# Mutating a minibinder against a Paenibacillus tetratricopeptide repeat protein

The target is a tetratricopeptide repeat protein from Paenibacillus.

Target sequence: MLRKDYLLSMMEELTSAVASVLGLRRENKHVEALKQLDELLNKQFRLRSDLLRRLPPEQIIELFRMGPGMEADELQQVARILEEEAVIYMETSRLDEGIRILMKSLHLYLYSDLNGATRDLQVLPERIACIVKLLHEYELSPETSKLLAVHYERENRLDQAADVWFGLAWEQPELRSEAETFYSQLLDKTDAELERGGISRQEIIEGLSEITQLHERK

Starting binder sequence: MSEEELEAILEELVEAVRRGDEEEIQRILNALSAEERAALFIVAMFAEDKDDAVFEAMEATRKAQRKKDPKVHRAFLREARELKRRKLR

Every structure and effect described here comes from computational prediction, not from measurement.

## K87Y

What does K87Y do to the strength of the complex? It is predicted to weaken it, so the starting design remains the parent, the design on which the next mutant is built.

Lys87, in the binder's helix 5, lies against target Glu137 and Tyr138 and forms a salt bridge with the glutamate. Tyrosine keeps both neighbours but has no charge to offer. Nearby, binder Arg85 loses its salt bridge to target Glu139, and binder Leu88 loses touch with target Asp96 and Arg100.

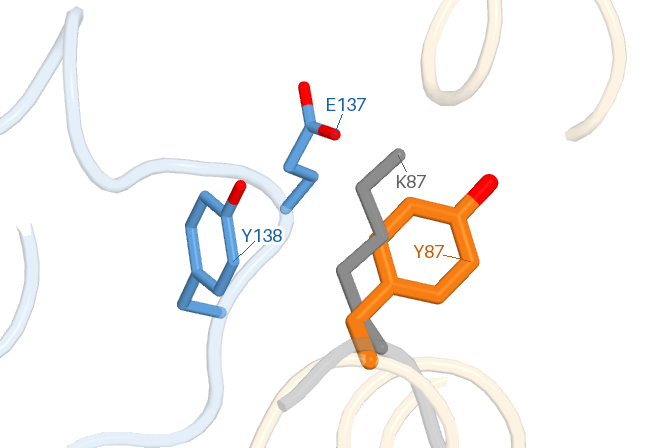
K87Y beside target Glu137 and Tyr138, with the old side chain gray, the new one orange and the target's residues blue. Throughout, dashed lines are the polar contacts of just the one model drawn; the discussion ignores those that don't recur across predictions.

## P70H/K87M

Is it true that the P70H/K87M mutant binds more poorly than the parent? No, predicted binding is comparable, and the parent stays.

Binder Pro70 only grazes target Glu203 and Glu206, whereas histidine rests against both and against Gln202. Met87 stays in contact with target Glu137 and Tyr138 but gives up the salt bridge. That bridge may be dispensable, or a gain at position 70 may mask its loss.

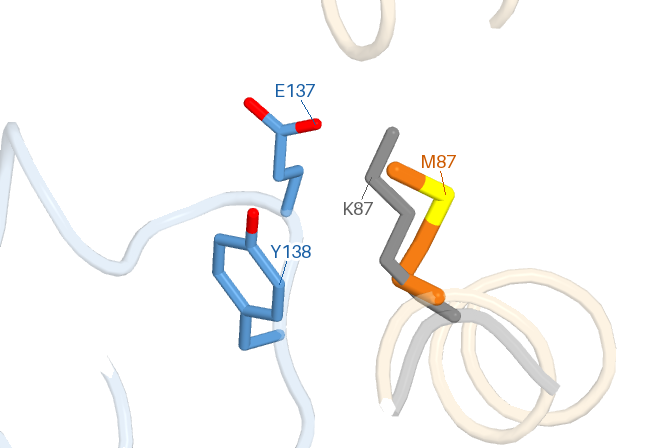
K87M with target Glu137 and Tyr138.

## R81P

How does R81P look for binding? Very promising: predicted binding improves greatly, and this mutant becomes the parent.

Arg81, in binder helix 5, touches target Glu139, Gly167 and Glu171 and pairs its charge with Glu139. Proline keeps contact with the two glutamates, without a salt bridge. Elsewhere, binder Arg78 gains contact with target Phe166, while binder Arg74 leaves target Gly167 and binder Arg85 loses its bridge to Glu139.

These contacts do not explain so large a gain. Proline restricts the backbone and often bends a helix, so it may help helix 5 fit the target.

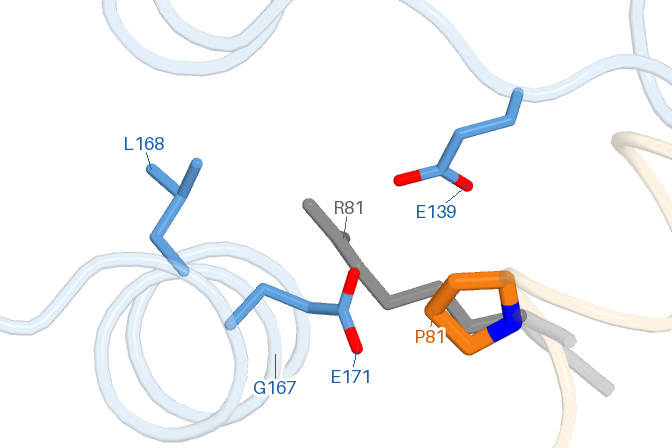
R81P with target Glu139, Gly167, Leu168 and Glu171.

## M45V

Does the M45V mutant still hold onto the target as well as its parent? No, it is predicted to hold on less well, and Met45 stays.

At this position in binder helix 3, both residues make a backbone hydrogen bond to target His136 and sit against His136 and Glu137, so the contacts leave the loss unexplained. Valine is shorter and branches close to the backbone, which may suit the helix less well.

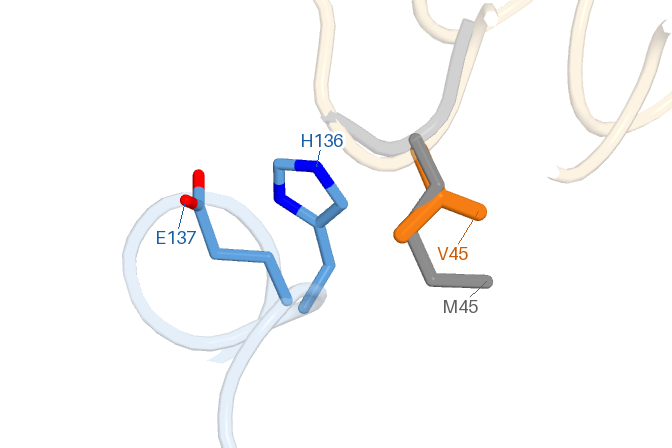
M45V with target His136 and Glu137.

## K84N

What does K84N do to the strength of the complex? It weakens the modelled complex and is not kept.

Lys84 reaches from binder helix 5 to donate a hydrogen bond to the backbone of target His136, lying along Glu137, Tyr138 and Glu139. Asparagine only brushes this loop, probably because it is too short. Binder Lys50, Met58 and Pro81 also lose interactions with the same loop, suggesting that the lysine helps seat it.

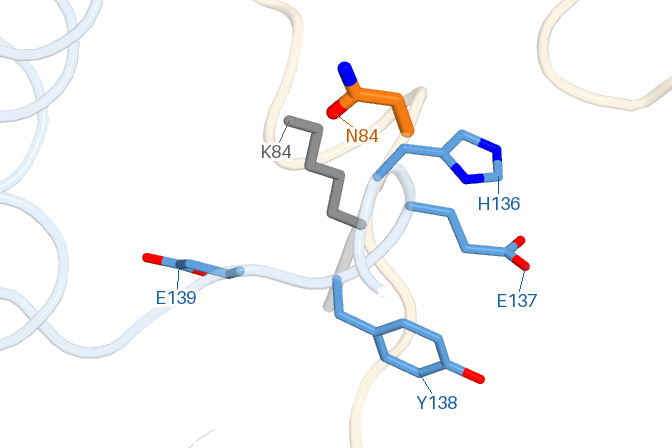
K84N with target His136, Glu137, Tyr138 and Glu139.

## R78I/L88I

Would a colleague be right to think that R78I/L88I binds more poorly than the parent? Yes, predicted binding is far poorer, and neither mutation is carried forward.

In the parent, Arg78 of helix 5 lies against target Phe166 and Trp170 and forms a salt bridge with Glu210. Leu88, in the binder's tail, nestles among target Asp96, Ile99, Arg100, Met103 and Tyr138. The mutant docks differently, with Ile78 making no lasting contact and Ile88 just skimming target Glu137. This pair alone cannot show which mutation is responsible.

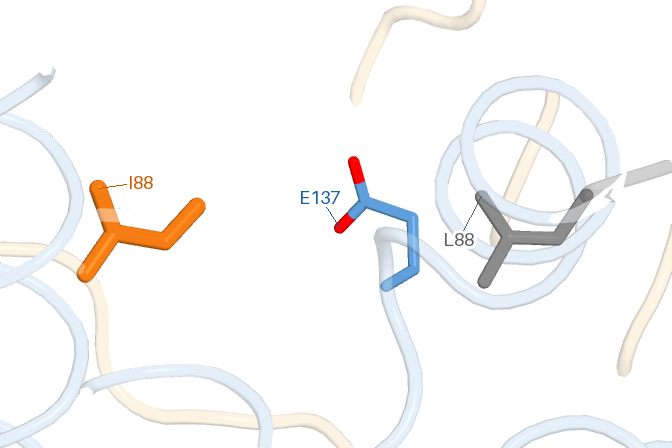
L88I with target Glu137, the old binder overlaid on the new pose.

## R74F

How does R74F look for binding? Very poor: computed binding deteriorates sharply, and Arg74 stays.

Arg74, in binder helix 5, touches target Phe166 and forms salt bridges with Glu206 and Glu210. Phenylalanine meets Phe166, Glu206 and Gly207 but cannot pair with either charge. The binder shifts, gaining contacts through its Pro70, Lys71 and Arg86, while its Met45 and Phe46 lose their hold on the target loop at His136 and Glu137. The arginine's positive charge probably helps fix the whole binder's position.

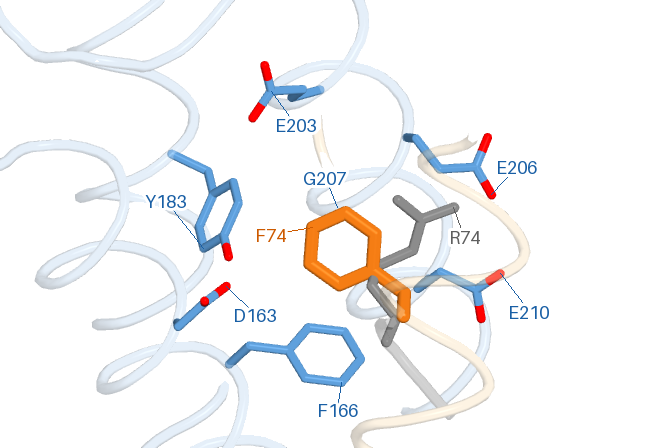
R74F with target Phe166, Glu206, Gly207, Glu210 and nearby residues.

## R78A

Does the R78A mutant grip the target as well as before? No, its predicted grip is weaker, and the parent is retained.

Alanine at binder position 78 still touches target Trp170, but loses Phe166 and the salt bridge to Glu210. Binder Arg85 gains contacts along target His136 to Tyr138, while binder Lys50, Met58 and His73 lose interactions. Arginine seems to suit this site because it is long enough to cover the aromatic rings and carries a charge for the adjacent glutamate.

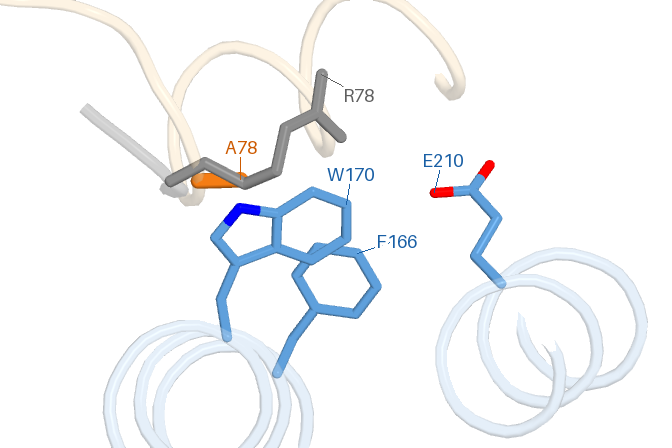
R78A with target Phe166, Trp170 and Glu210.

## R78E/P81Q

What does R78E/P81Q do to the strength of the complex? It is predicted to weaken it greatly, and both mutations are dropped.

Binder Glu78 keeps only target Trp170 and puts a negative charge where arginine pairs with target Glu210. Binder Gln81 gains a hydrogen bond to target Glu139 and still touches Glu171. The contacts of binder Arg74 and Arg85 that disappear with R81P return, hinting that the proline's effect on the helix is undone. Both this and charge repulsion could contribute, but their shares cannot be separated.

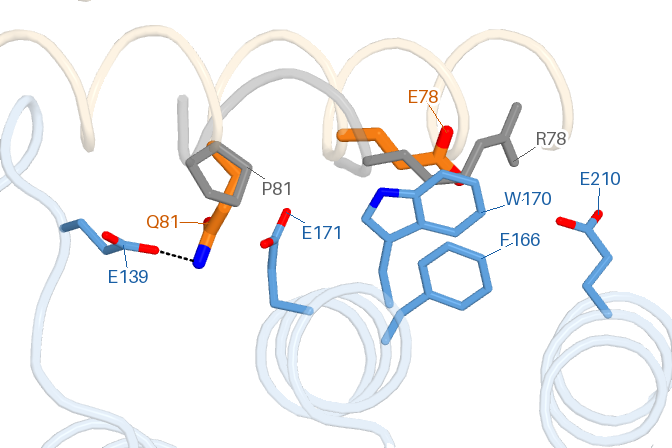
R78E/P81Q with target Glu139, Phe166, Trp170, Glu171 and Glu210.

## M58Q

Is it true that the M58Q mutant binds more poorly than the parent? Yes, according to the prediction, so Met58 stays.

Met58, in binder helix 4, rests against target His136. Glutamine preserves that contact and adds a hydrogen bond to the histidine, so the contacts alone do not account for the loss. Perhaps the new bond fails to repay the cost of taking a polar amide out of water.

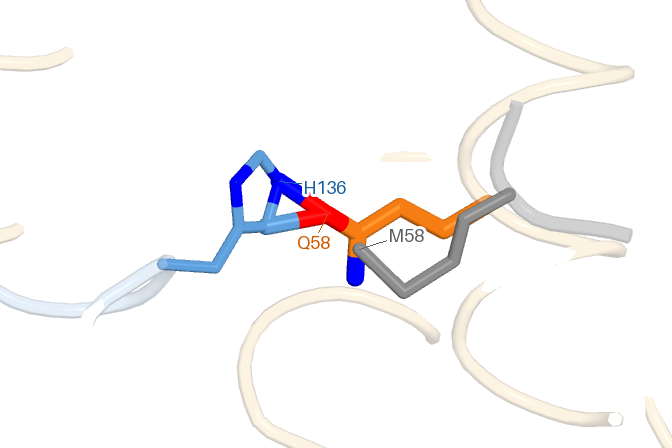
M58Q with target His136.

## P81A

How does P81A look for binding? Poor: modelled binding declines, and Pro81 is kept.

Alanine touches target Glu171 but no longer Glu139. Binder His73 also stops packing against target Asp163, although binder Pro70 and Arg74 pick up target Glu203 and Gly207, respectively. If removing the original arginine's bulk were all that mattered, alanine should serve as well as proline. The result suggests that proline's ring or its backbone constraint adds something of its own.

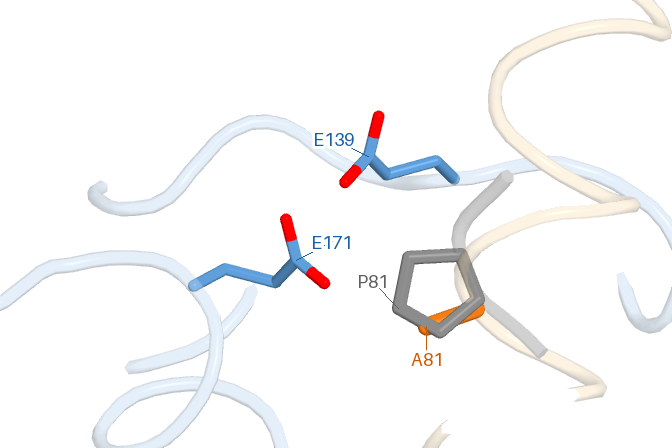
P81A with target Glu139 and Glu171.

## R66H

Does the R66H mutant still hold onto the target as well as before? Yes, about as well in the prediction, though it does not replace the parent.

Arg66, in binder helix 4, forms a hydrogen bond to the backbone of target Asp159 and salt bridges with Asp163 and Glu203. Histidine loses the backbone bond but stays against Asp159 and Glu203, and it replaces the salt bridges with hydrogen bonds. A neutral polar partner may be enough here, although other changes, including a regained bridge from binder Arg85 to target Glu139, could be compensating.

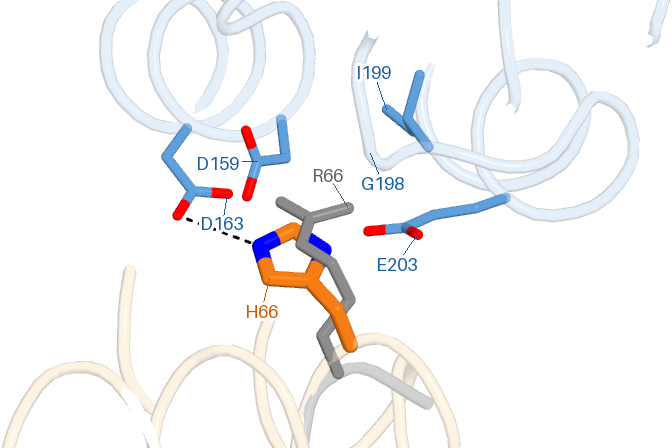
R66H with target Asp159, Asp163, Gly198, Ile199 and Glu203.

## R78I

What does R78I alone do to the strength of the complex? It severely weakens the predicted complex, and Arg78 stays.

Isoleucine keeps none of the arginine's contacts with target Phe166, Trp170 and Glu210, and the binder again docks differently. This mutation is therefore enough to cause a loss like that of R78I/L88I, leaving the effect of L88I unknown. Since alanine also removes the charge yet costs less, isoleucine's branching near the backbone may disturb the helix or its fit.

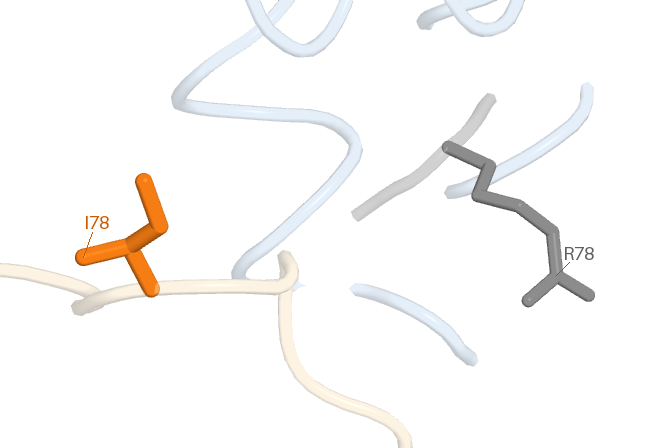
R78I with the old binder overlaid on the new pose, where no target residue is near enough to draw.

## K50P/A75R

Would a colleague be right to think that K50P/A75R binds more poorly than the parent? No, it is predicted to bind more strongly, and it becomes the parent.

Lys50, in a binder loop, forms a salt bridge with target Glu137, whereas proline only grazes His136. Binder Met45 also loses contact with Glu137. Position 75, in binder helix 5, has no consistent target contact as either alanine or arginine.

The contacts offer no reason for the gain. Proline might stiffen the loop, or arginine might favor the acidic target surface from a distance, but neither mutation is tested alone.

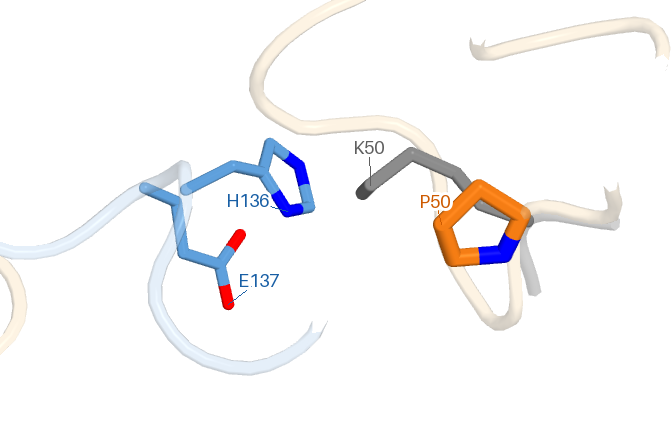
K50P with target His136 and Glu137.

## F41Y/R78V

How does F41Y/R78V look for binding? Very poor: predicted binding falls steeply, and the parent stands.

Phe41, in binder helix 3, has no lasting contact with the target, while Arg78 engages target Phe166, Trp170 and Glu210. The mutant cannot be placed reliably on the target, so its contacts are unknown. Valine branches like isoleucine, making R78V the likelier cause, but F41Y may contribute too.

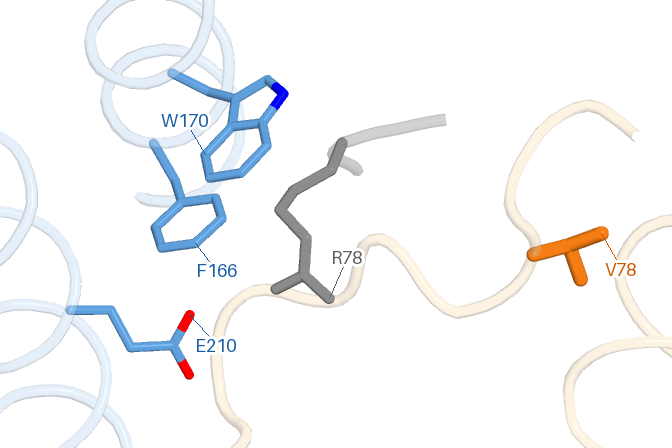
R78V with target Phe166, Trp170 and Glu210, the mutant overlaid on the earlier design's pose.

## The design carrying K50P/A75R/R81P

The best design overall combines R81P with K50P/A75R. Its interface is modelled with confidence, and it is predicted to bind far better than the starting design.

Final binder sequence: MSEEELEAILEELVEAVRRGDEEEIQRILNALSAEERAALFIVAMFAEDPDDAVFEAMEATRKAQRKKDPKVHRRFLREAPELKRRKLR

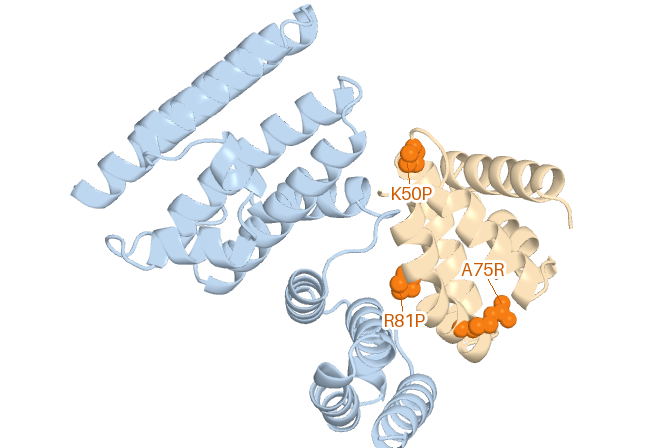
The whole final complex, with the target pale blue, the binder pale orange and the side chains changed by K50P/A75R/R81P as orange spheres.

## What does this target want from a binder?

The predictions favor long, positive side chains at binder positions 74 and 78, where arginines meet the aromatic and acidic patch formed by target Phe166, Trp170, Glu206 and Glu210. Along the target loop from His136 to Glu139, they favor the reach of binder Lys84 and flexible, nonpolar methionines at 45 and 58. Proline is the best residue tried at 81, and Pro50 and Arg75 help as a pair.

Binder position 66 accepts arginine or histidine against target Asp163 and Glu203. Binder Leu88 covers the patch around target Ile99, Met103 and Tyr138, though its contribution is never isolated.

The predictions argue most strongly against phenylalanine at 74 and isoleucine at 78, and probably against valine or a negative charge at 78 too. They also disfavor tyrosine at 87 and shortening Lys84 to asparagine. An added polar bond is no guarantee of progress: M58Q gains one and fares worse, while both mutants with improved predicted binding give up a salt bridge.